# Side-chain changes in a minibinder against dihydrofolate reductase

The starting design is a 66-residue minibinder modelled against dihydrofolate reductase from Cystobacter ferrugineus. Every structure and outcome here is computed, not measured.

Target: MPWHVPEEYAQYLRHVSGQTVIMGRRSWEIFGADLTTTHNLVVSNSSQVKGARAVPSLAQALTRAAETERTIFIAGGASIYAQALERDWVDEMYLSTIHGDYTGDSFFPMWNAADWEAVRREAHARFDFVVWRRRRP

Starting design: QFSNPNLIEYIDENGERQVGYFSFVFDAYADEEEDEEDEDEDPDDKLIREARREMRLKERARLAAQ

Co-folded model of the target and the binder:
């Protein structure tokens, strides 16, 4: 199983339930079976992605998602996160920081915390959860 | 031990190495809106600016109807 902290994953699934989730093809292949209550868009040049709508770029996925009033989540992986941050297309970050000595598979690009405001903090037994909102001039 | 491809190493606001899961949210929040078209604007940035404007207009209309 790809999950180290099941209660964090359950919280994530509750957050996105009923909403739109945009992700890369690899992330869809790994997590798509659990995204049964979401409206899923997959960034892929392939026109055929089983169980989701394929869109050829992140910008087009966001434009398609914006046609509804659902909350729009971007669920990675690392390439998708990097694109969204570099282009300044991220308005909030939901961040779960995992307690313990783990090694990640990818490294997140540098981000400047002064550009973000923590608007919600939750302490949990195995992780801390923060919602960061992008500061706009 | 299991490996999760969405588990990300990052440097937190205190300069400390952490490991976590991210979800990003795209929304219409902007303090300012420019009405002028920029002929040199990247086409994808134009799409996003227009999408945000439409989201703001829909939200404003929704609140006004309450």
């Amino acid at each position: 199983m790809p999950w180290h902290v099941p209660e964090e994953y359950a919280q994530y699934l509750r957050h996105v339930s009923g909403q739109t989730v945009i992700m890369g093809r690899r992330s869809w292949e790994i997590f798509g079976a659990d995204l049964t209550t979401t409206h899923n868009l997959v960034v892929s040049n392939s026109s055929q992605v089983k169980g989701a709508r394929a869109v050829p770029s992140l910008a087009q996925a966001l434009t398609r998602a914006a046609e509804t009033e659902r909350t729009i989540f971007i669920a990675g992986g690392a390439s998708i996160y990097a694109q969204a941050l570099e282009r300044d297309w991220v308005d909030e970050m939901y961040l779960s920081t995992i307690h313990g000595d783990y090694t990640g598979d990818s490294f997140f690009p540098m981000w400047n915390a002064a550009d973000w405001e923590a608007v919600r903090r939750e302490a949990h037994a195995r992780f801390d959860f923060v919602v960061w909102r992008r500061r706009r001039p | 031990q299991f490996s999760n491809p969405n588990l990300i190493e990052y440097i937190d606001e205190n300069g400390e190495r952490q490991v976590g899961y991210f979800s990003f949210v795209f929304d219409a929040y902007a303090d300012e809106e420019e009405d002028e078209e920029d002929e040199d604007e990247d086409p994808d940035d134009k799409l996003i600016r227009e999408a945000r404007r439409e989201m703001r207009l829909k939200e404003r209309a929704r609140l006004a109807a309450q």

The binder's two strands pair with the target's backbone, the first around Asp105 to Phe108 and the second along Ile72 to Ile74 and Asp91 to Ile98. Its helix lies against the target's Ala59, Leu62, Ala66 and Trp89. Each mutant is made from the running best and compared with it.

## N6G

Might N6G be expected to bind more poorly? No, predicted binding is similar, and the running best stands. The binder's loop residue Asn6 hydrogen-bonds to the target's Ser27 and rests on Phe31. Glycine loses both contacts and only grazes Asp105, so they seem dispensable.

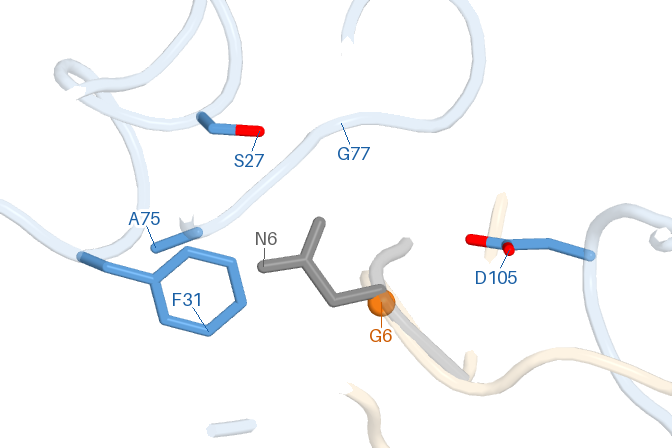
N6G, with the old side chain gray, the new residue orange and the target's Ser27, Phe31 and Asp105 blue. In every panel, a dashed line is a polar contact in that particular model; only those that persist from model to model count as bonds in the text.

## D44W

Keep, cut or indifferent on D44W? Indifferent: predicted binding is flat, so the change is left behind. In the binder's helix, Asp44 touches the target's Ala59 and Trp89. Tryptophan also reaches Gln60, but the extra surface brings no evident benefit.

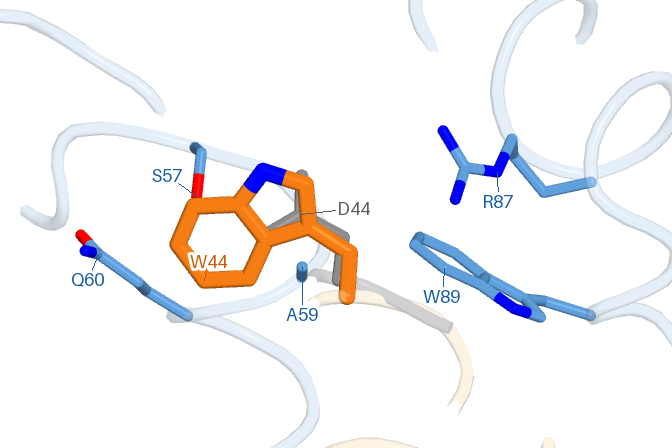
D44W beside the target's Ala59, Gln60 and Trp89.

## Y21L

How does Y21L affect recognition? It looks essentially the same in the model, and tyrosine stays. On the binder's second strand, either residue contacts the target's Glu8 and Ile98 and pairs with the Ser96 backbone, so the ring appears optional.

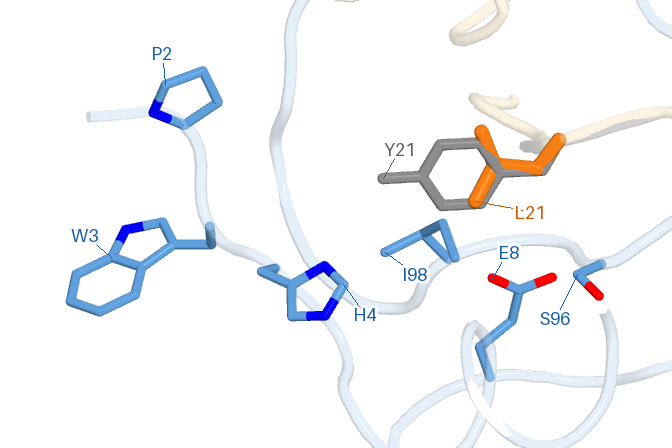
Y21L with the target's Glu8, Ser96 and Ile98.

## E9Y

Should E9Y bind more poorly? Yes, poorer binding is expected, so glutamate stays. Glu9, on the binder's first strand, hydrogen-bonds to the target's Gly104 backbone, lies against Phe107 and pairs with Ser106 and Phe108. Tyrosine instead meets Trp3 and Ile98 in a shifted pose. Losing the strand pairing probably outweighs the new packing.

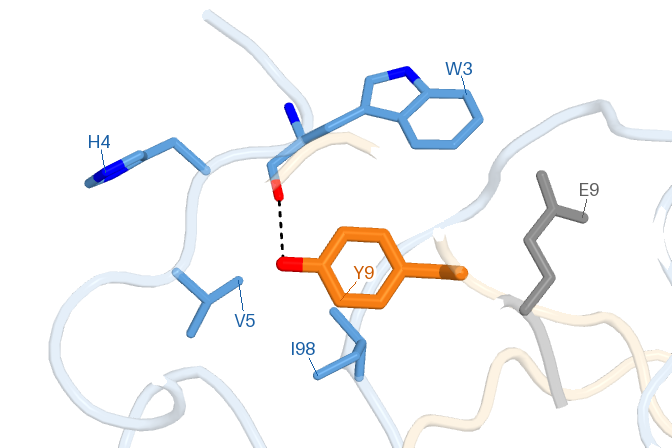
E9Y near the target's Trp3 and Ile98, with the old binder laid onto the new pose.

## F26W

What is the call on F26W? Indifferent: modelled binding holds level, and phenylalanine remains. Phe26 ends the binder's second strand against the target's Leu62, Ile72 and Trp89. Tryptophan preserves these contacts and adds Ala66, suggesting room for a larger ring but no need for one.

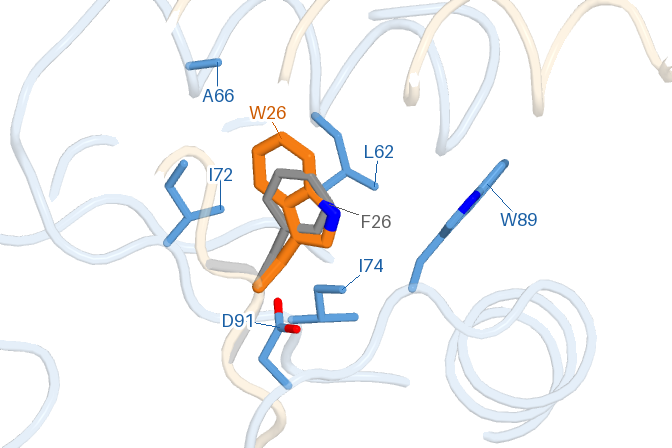
F26W among the target's Leu62, Ala66, Ile72 and Trp89.

## F24K

What does F24K do to recognition? Predicted recognition suffers badly, and the change is dropped. The binder's second strand sets Phe24 among the target's Ile74, Tyr81, Ala84, Leu85, Val90, Met93 and Phe108. With lysine, no reliable placement emerges, plausibly because burying a charge in this hydrophobic pocket is costly.

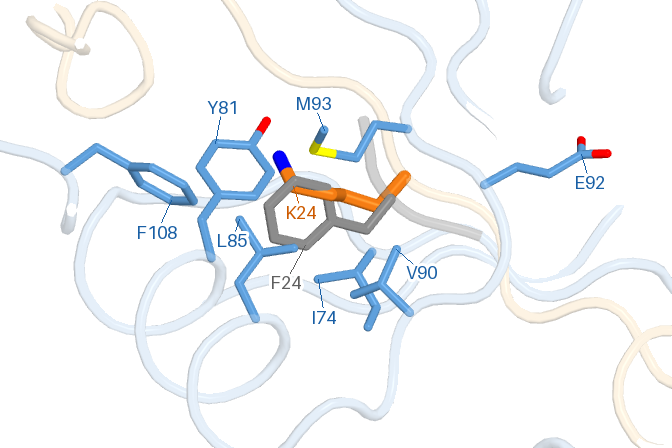
F24K with the target's Ile74, Tyr81, Leu85, Val90, Met93 and Phe108.

## Y10F

Might Y10F weaken binding? No, it is predicted to bind better and becomes the running best. On the binder's first strand, Tyr10 touches the target's Leu95, Phe108 and Trp111 and hydrogen-bonds to Thr97. Phenylalanine nestles against Leu95, Thr97 and Phe108. In this largely nonpolar spot, the hydroxyl's bond may not repay the cost of shedding water.

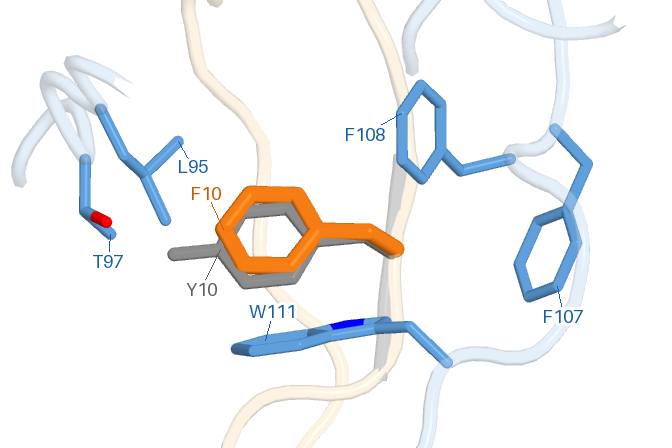
Y10F beside the target's Leu95, Thr97, Phe108 and Trp111.

## E54R and K58R

Keep or cut E54R with K58R? Keep: predicted binding improves, making this the running best. In the Y10F design, neither of these binder helix positions holds a steady contact. Arg54 now brushes the target's Thr63, while Arg58 hydrogen-bonds to the Ala66 and Thr68 backbone. Arginine suits exposed carbonyls, but neither change can be credited alone.

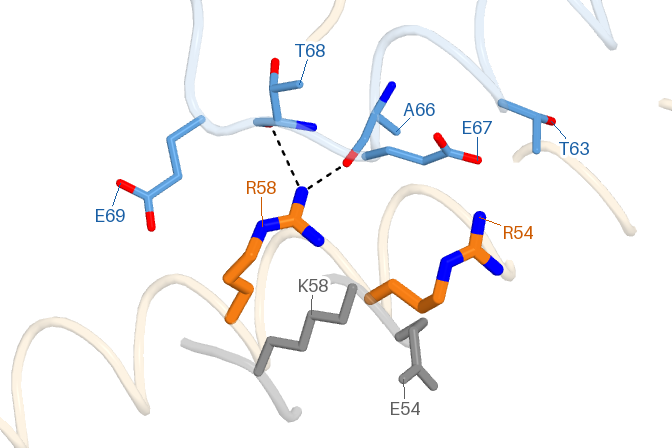
E54R and K58R near the target's Thr63, Ala66 and Thr68.

## F22V

How does recognition fare with F22V? The prediction is essentially unchanged, and the running best holds. Phe22, on the binder's second strand, contacts the target's Tyr81, Met93, Leu95 and Phe108. Valine loses only Met93 among these and retains the backbone bond to Tyr81, so a smaller hydrophobic residue seems sufficient.

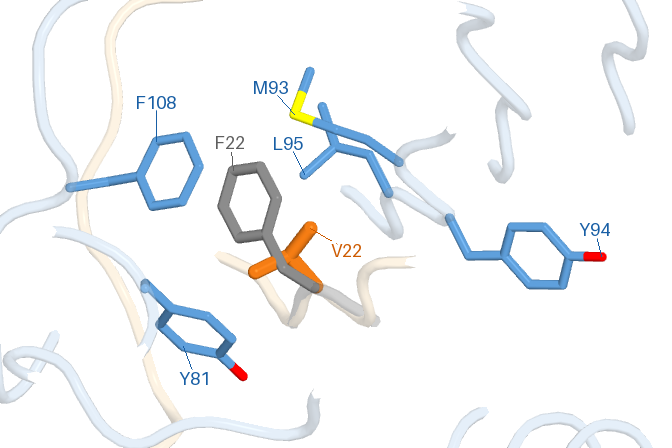
F22V with the target's Tyr81, Met93, Leu95 and Phe108.

## S3H

Would S3H be expected to bind less well? No, binding should be similar, and serine stays. In the running best, the binder's loop residue Ser3 hydrogen-bonds to the target's Arg26. Histidine gives that up and merely skims Ile30 and Asp105, suggesting the bond contributes little.

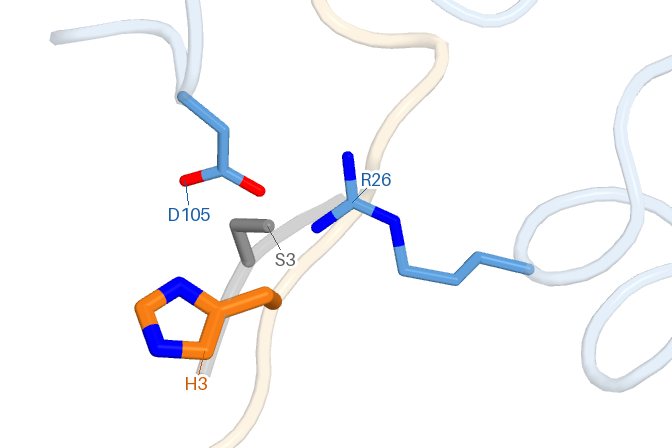
S3H near the target's Arg26 and Asp105.

## A30Y and A51W

What is the verdict on A30Y with A51W? Cut: predicted binding worsens. Both binder alanines make only glancing contact. Tyr30, in a loop, now leans on the target's Arg136, and Trp51, in the helix, on Thr63, Ala66 and Glu67. However, the binder's Met55 loses the target's Ala66 and Ile72, and its Asp45 loses a hydrogen bond to Trp89. Bulk may unseat the helix, though either change could be responsible.

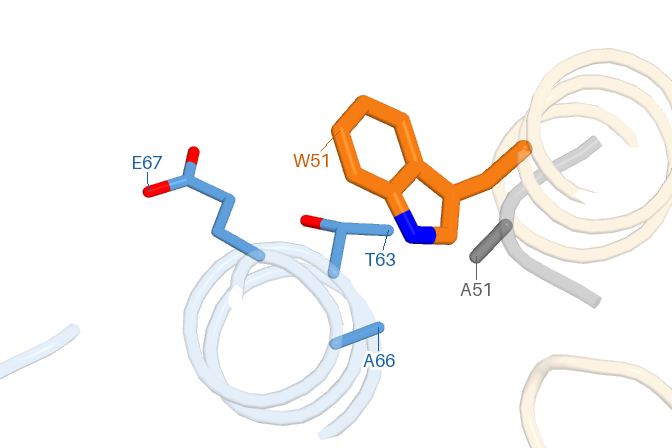
A51W against the target's Thr63, Ala66 and Glu67.

## I8L

Does I8L alter recognition? It looks much the same in the model, so the change is not adopted. Ile8, on the binder's first strand, sits against the target's Ala78, Tyr81 and Phe108. Leucine, equally large and similarly hydrophobic, keeps these and adds Ser106.

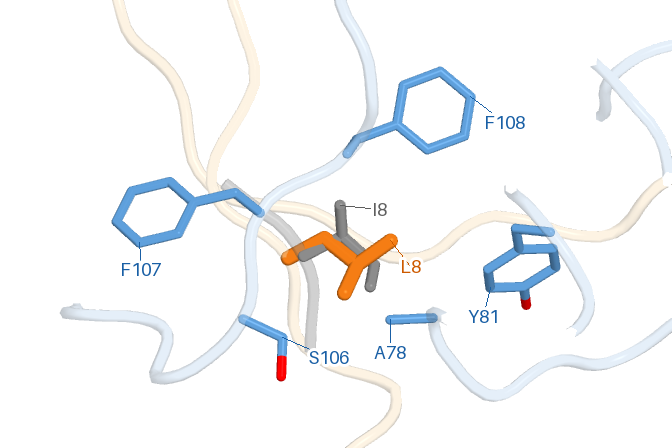
I8L among the target's Ala78, Tyr81, Ser106 and Phe108.

## L7Y

Might L7Y bind more poorly? Yes, weaker binding is expected, and leucine stays. Leu7 opens the binder's first strand, touching the target's His4 and Gly104 and pairing with the Asp105 backbone. Tyrosine lies against Trp3, His4 and Ile98, and the pairing disappears. The ring may draw the strand out of position.

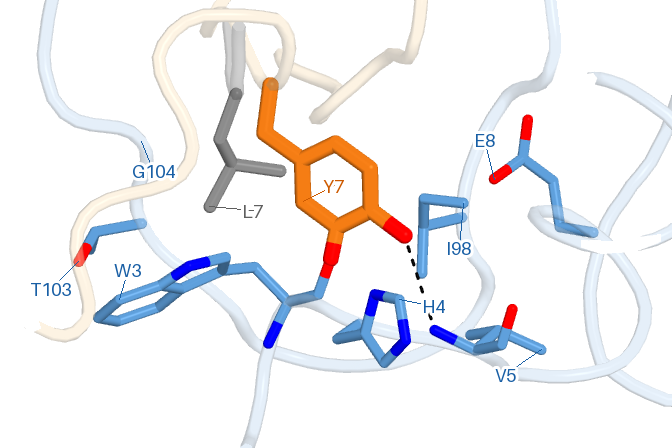
L7Y with the target's Trp3, His4, Ile98 and Gly104.

## A51D

Keep, cut or indifferent on A51D? Cut: modelled binding worsens. Like alanine, aspartate on the binder's helix only grazes the target's Thr63 and Ala66. Yet the binder's Met55 loses the target's Ala66 and Ile72, and its Arg58 loses the Ala66 bond. An unpartnered charge may disturb how the helix sits.

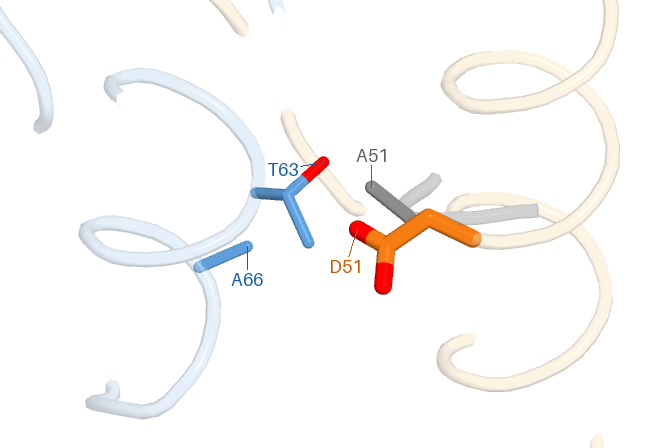
A51D facing the target's Thr63 and Ala66.

## F26V

What happens to recognition with F26V? It is predicted to suffer, so phenylalanine stays. The binder's Phe26 covers the target's Leu62 and Ile72. Valine keeps the backbone pairing but packs only against Leu62. Since tryptophan is tolerated, this site probably needs a large hydrophobic side chain.

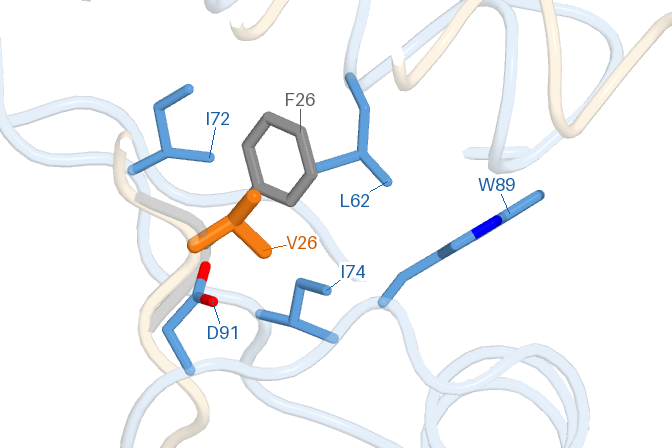
F26V beside the target's Leu62 and Ile72.

## D12Y

Should D12Y bind more poorly? Yes, the prediction is worse, and aspartate remains. Asp12, on the binder's first strand, scarcely reaches the target's Trp111. Tyrosine spreads over Phe108 to Trp111 and hydrogen-bonds to the latter, but the pose shifts and the binder's opening loop loses the target's Arg26 and its Asn4 bond to Asp105. The local gain apparently costs too much elsewhere.

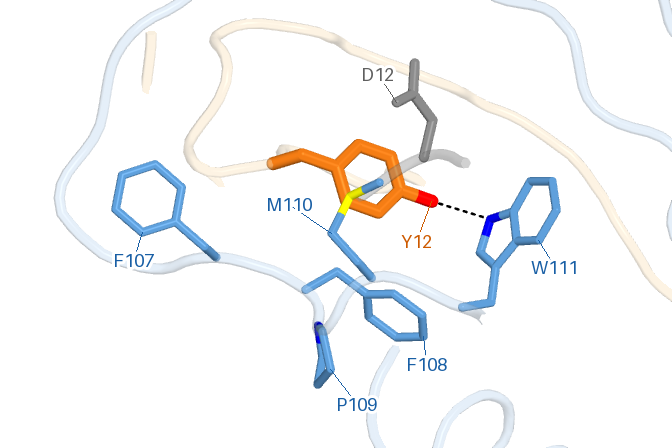
D12Y along the target's Phe108 to Trp111, with the old binder laid onto the new pose.

## I8F

What is the call on I8F? Keep: predicted binding improves, and this mutant becomes the running best. The binder's Phe8 retains isoleucine's contacts with the target's Ala78, Tyr81 and Phe108 and adds Ser106 and Phe107. Leucine reaches Ser106 without benefit, so the ring's fuller fit among aromatic neighbours is the likelier explanation.

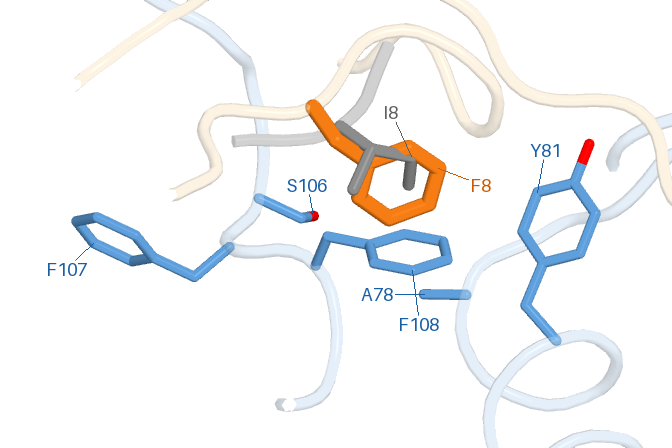
I8F among the target's Ala78, Tyr81, Ser106, Phe107 and Phe108.

## F10E and S23A

How do F10E and S23A together affect recognition? Predicted recognition falls sharply, and both are dropped. The binder's Phe10 rests on the target's Leu95 and Thr97, whereas glutamate only brushes Ser106 and Phe108 in a shifted pose. The binder's Ala23 keeps serine's backbone pairing with the target's Tyr94 and adds Phe73. Charge at a nonpolar site is the likelier cause, but the changes are not tested separately.

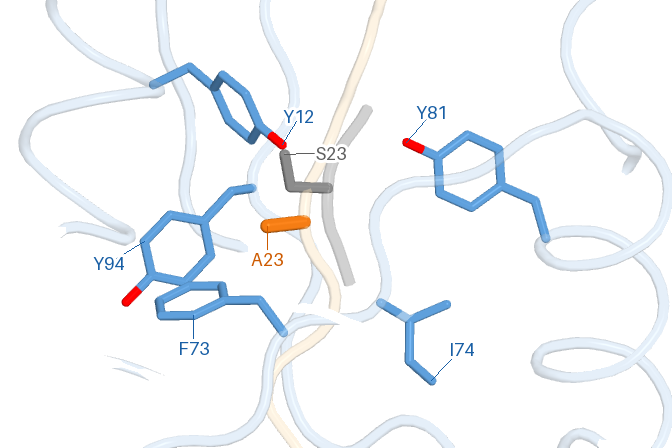
S23A near the target's Phe73 and Tyr94.

## The final design

The best design overall carries I8F, Y10F, E54R and K58R and is predicted to bind far better than the start, with a confidently modelled interface.

Final design: QFSNPNLFEFIDENGERQVGYFSFVFDAYADEEEDEEDEDEDPDDKLIREARRRMRLRERARLAAQ

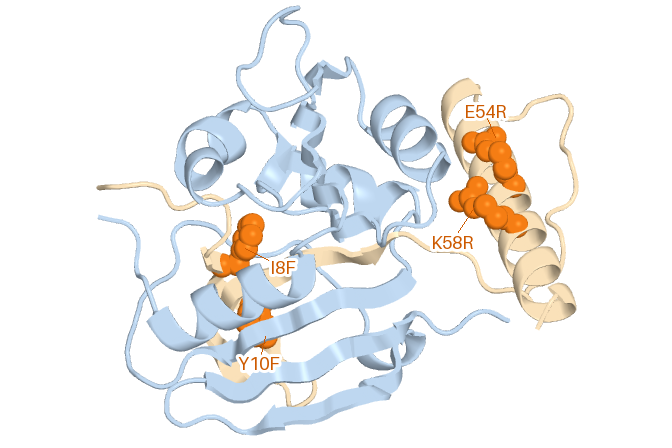
The whole final complex, with the target pale blue, the binder pale orange and the side chains that differ from the start as orange spheres.

## What does this target want from a binder?

The predictions favor two strands paired with the target's backbone and anchored by hydrophobic side chains. Binder position 24 suits phenylalanine in the pocket around the target's Ile74, Tyr81 and Met93, and position 26 needs a large ring over Leu62 and Ile72. Phenylalanine is also preferred at binder position 8, by the target's Phe107 and Phe108, and at 10, against Leu95 and Thr97.

On the binder's helix, the predictions favor alanine at 51 and arginines at 54 and 58 as a pair, the latter bonding to the target's backbone. Binder positions 3, 6, 21, 22 and 44 tolerate the substitutions tried.

The models argue against charge at binder positions 24 and 51, and probably 10, and against a small residue at 26. They also disfavor tyrosine at 7, 9 or 12, where new contacts come at the expense of the first strand's pairing or the overall pose.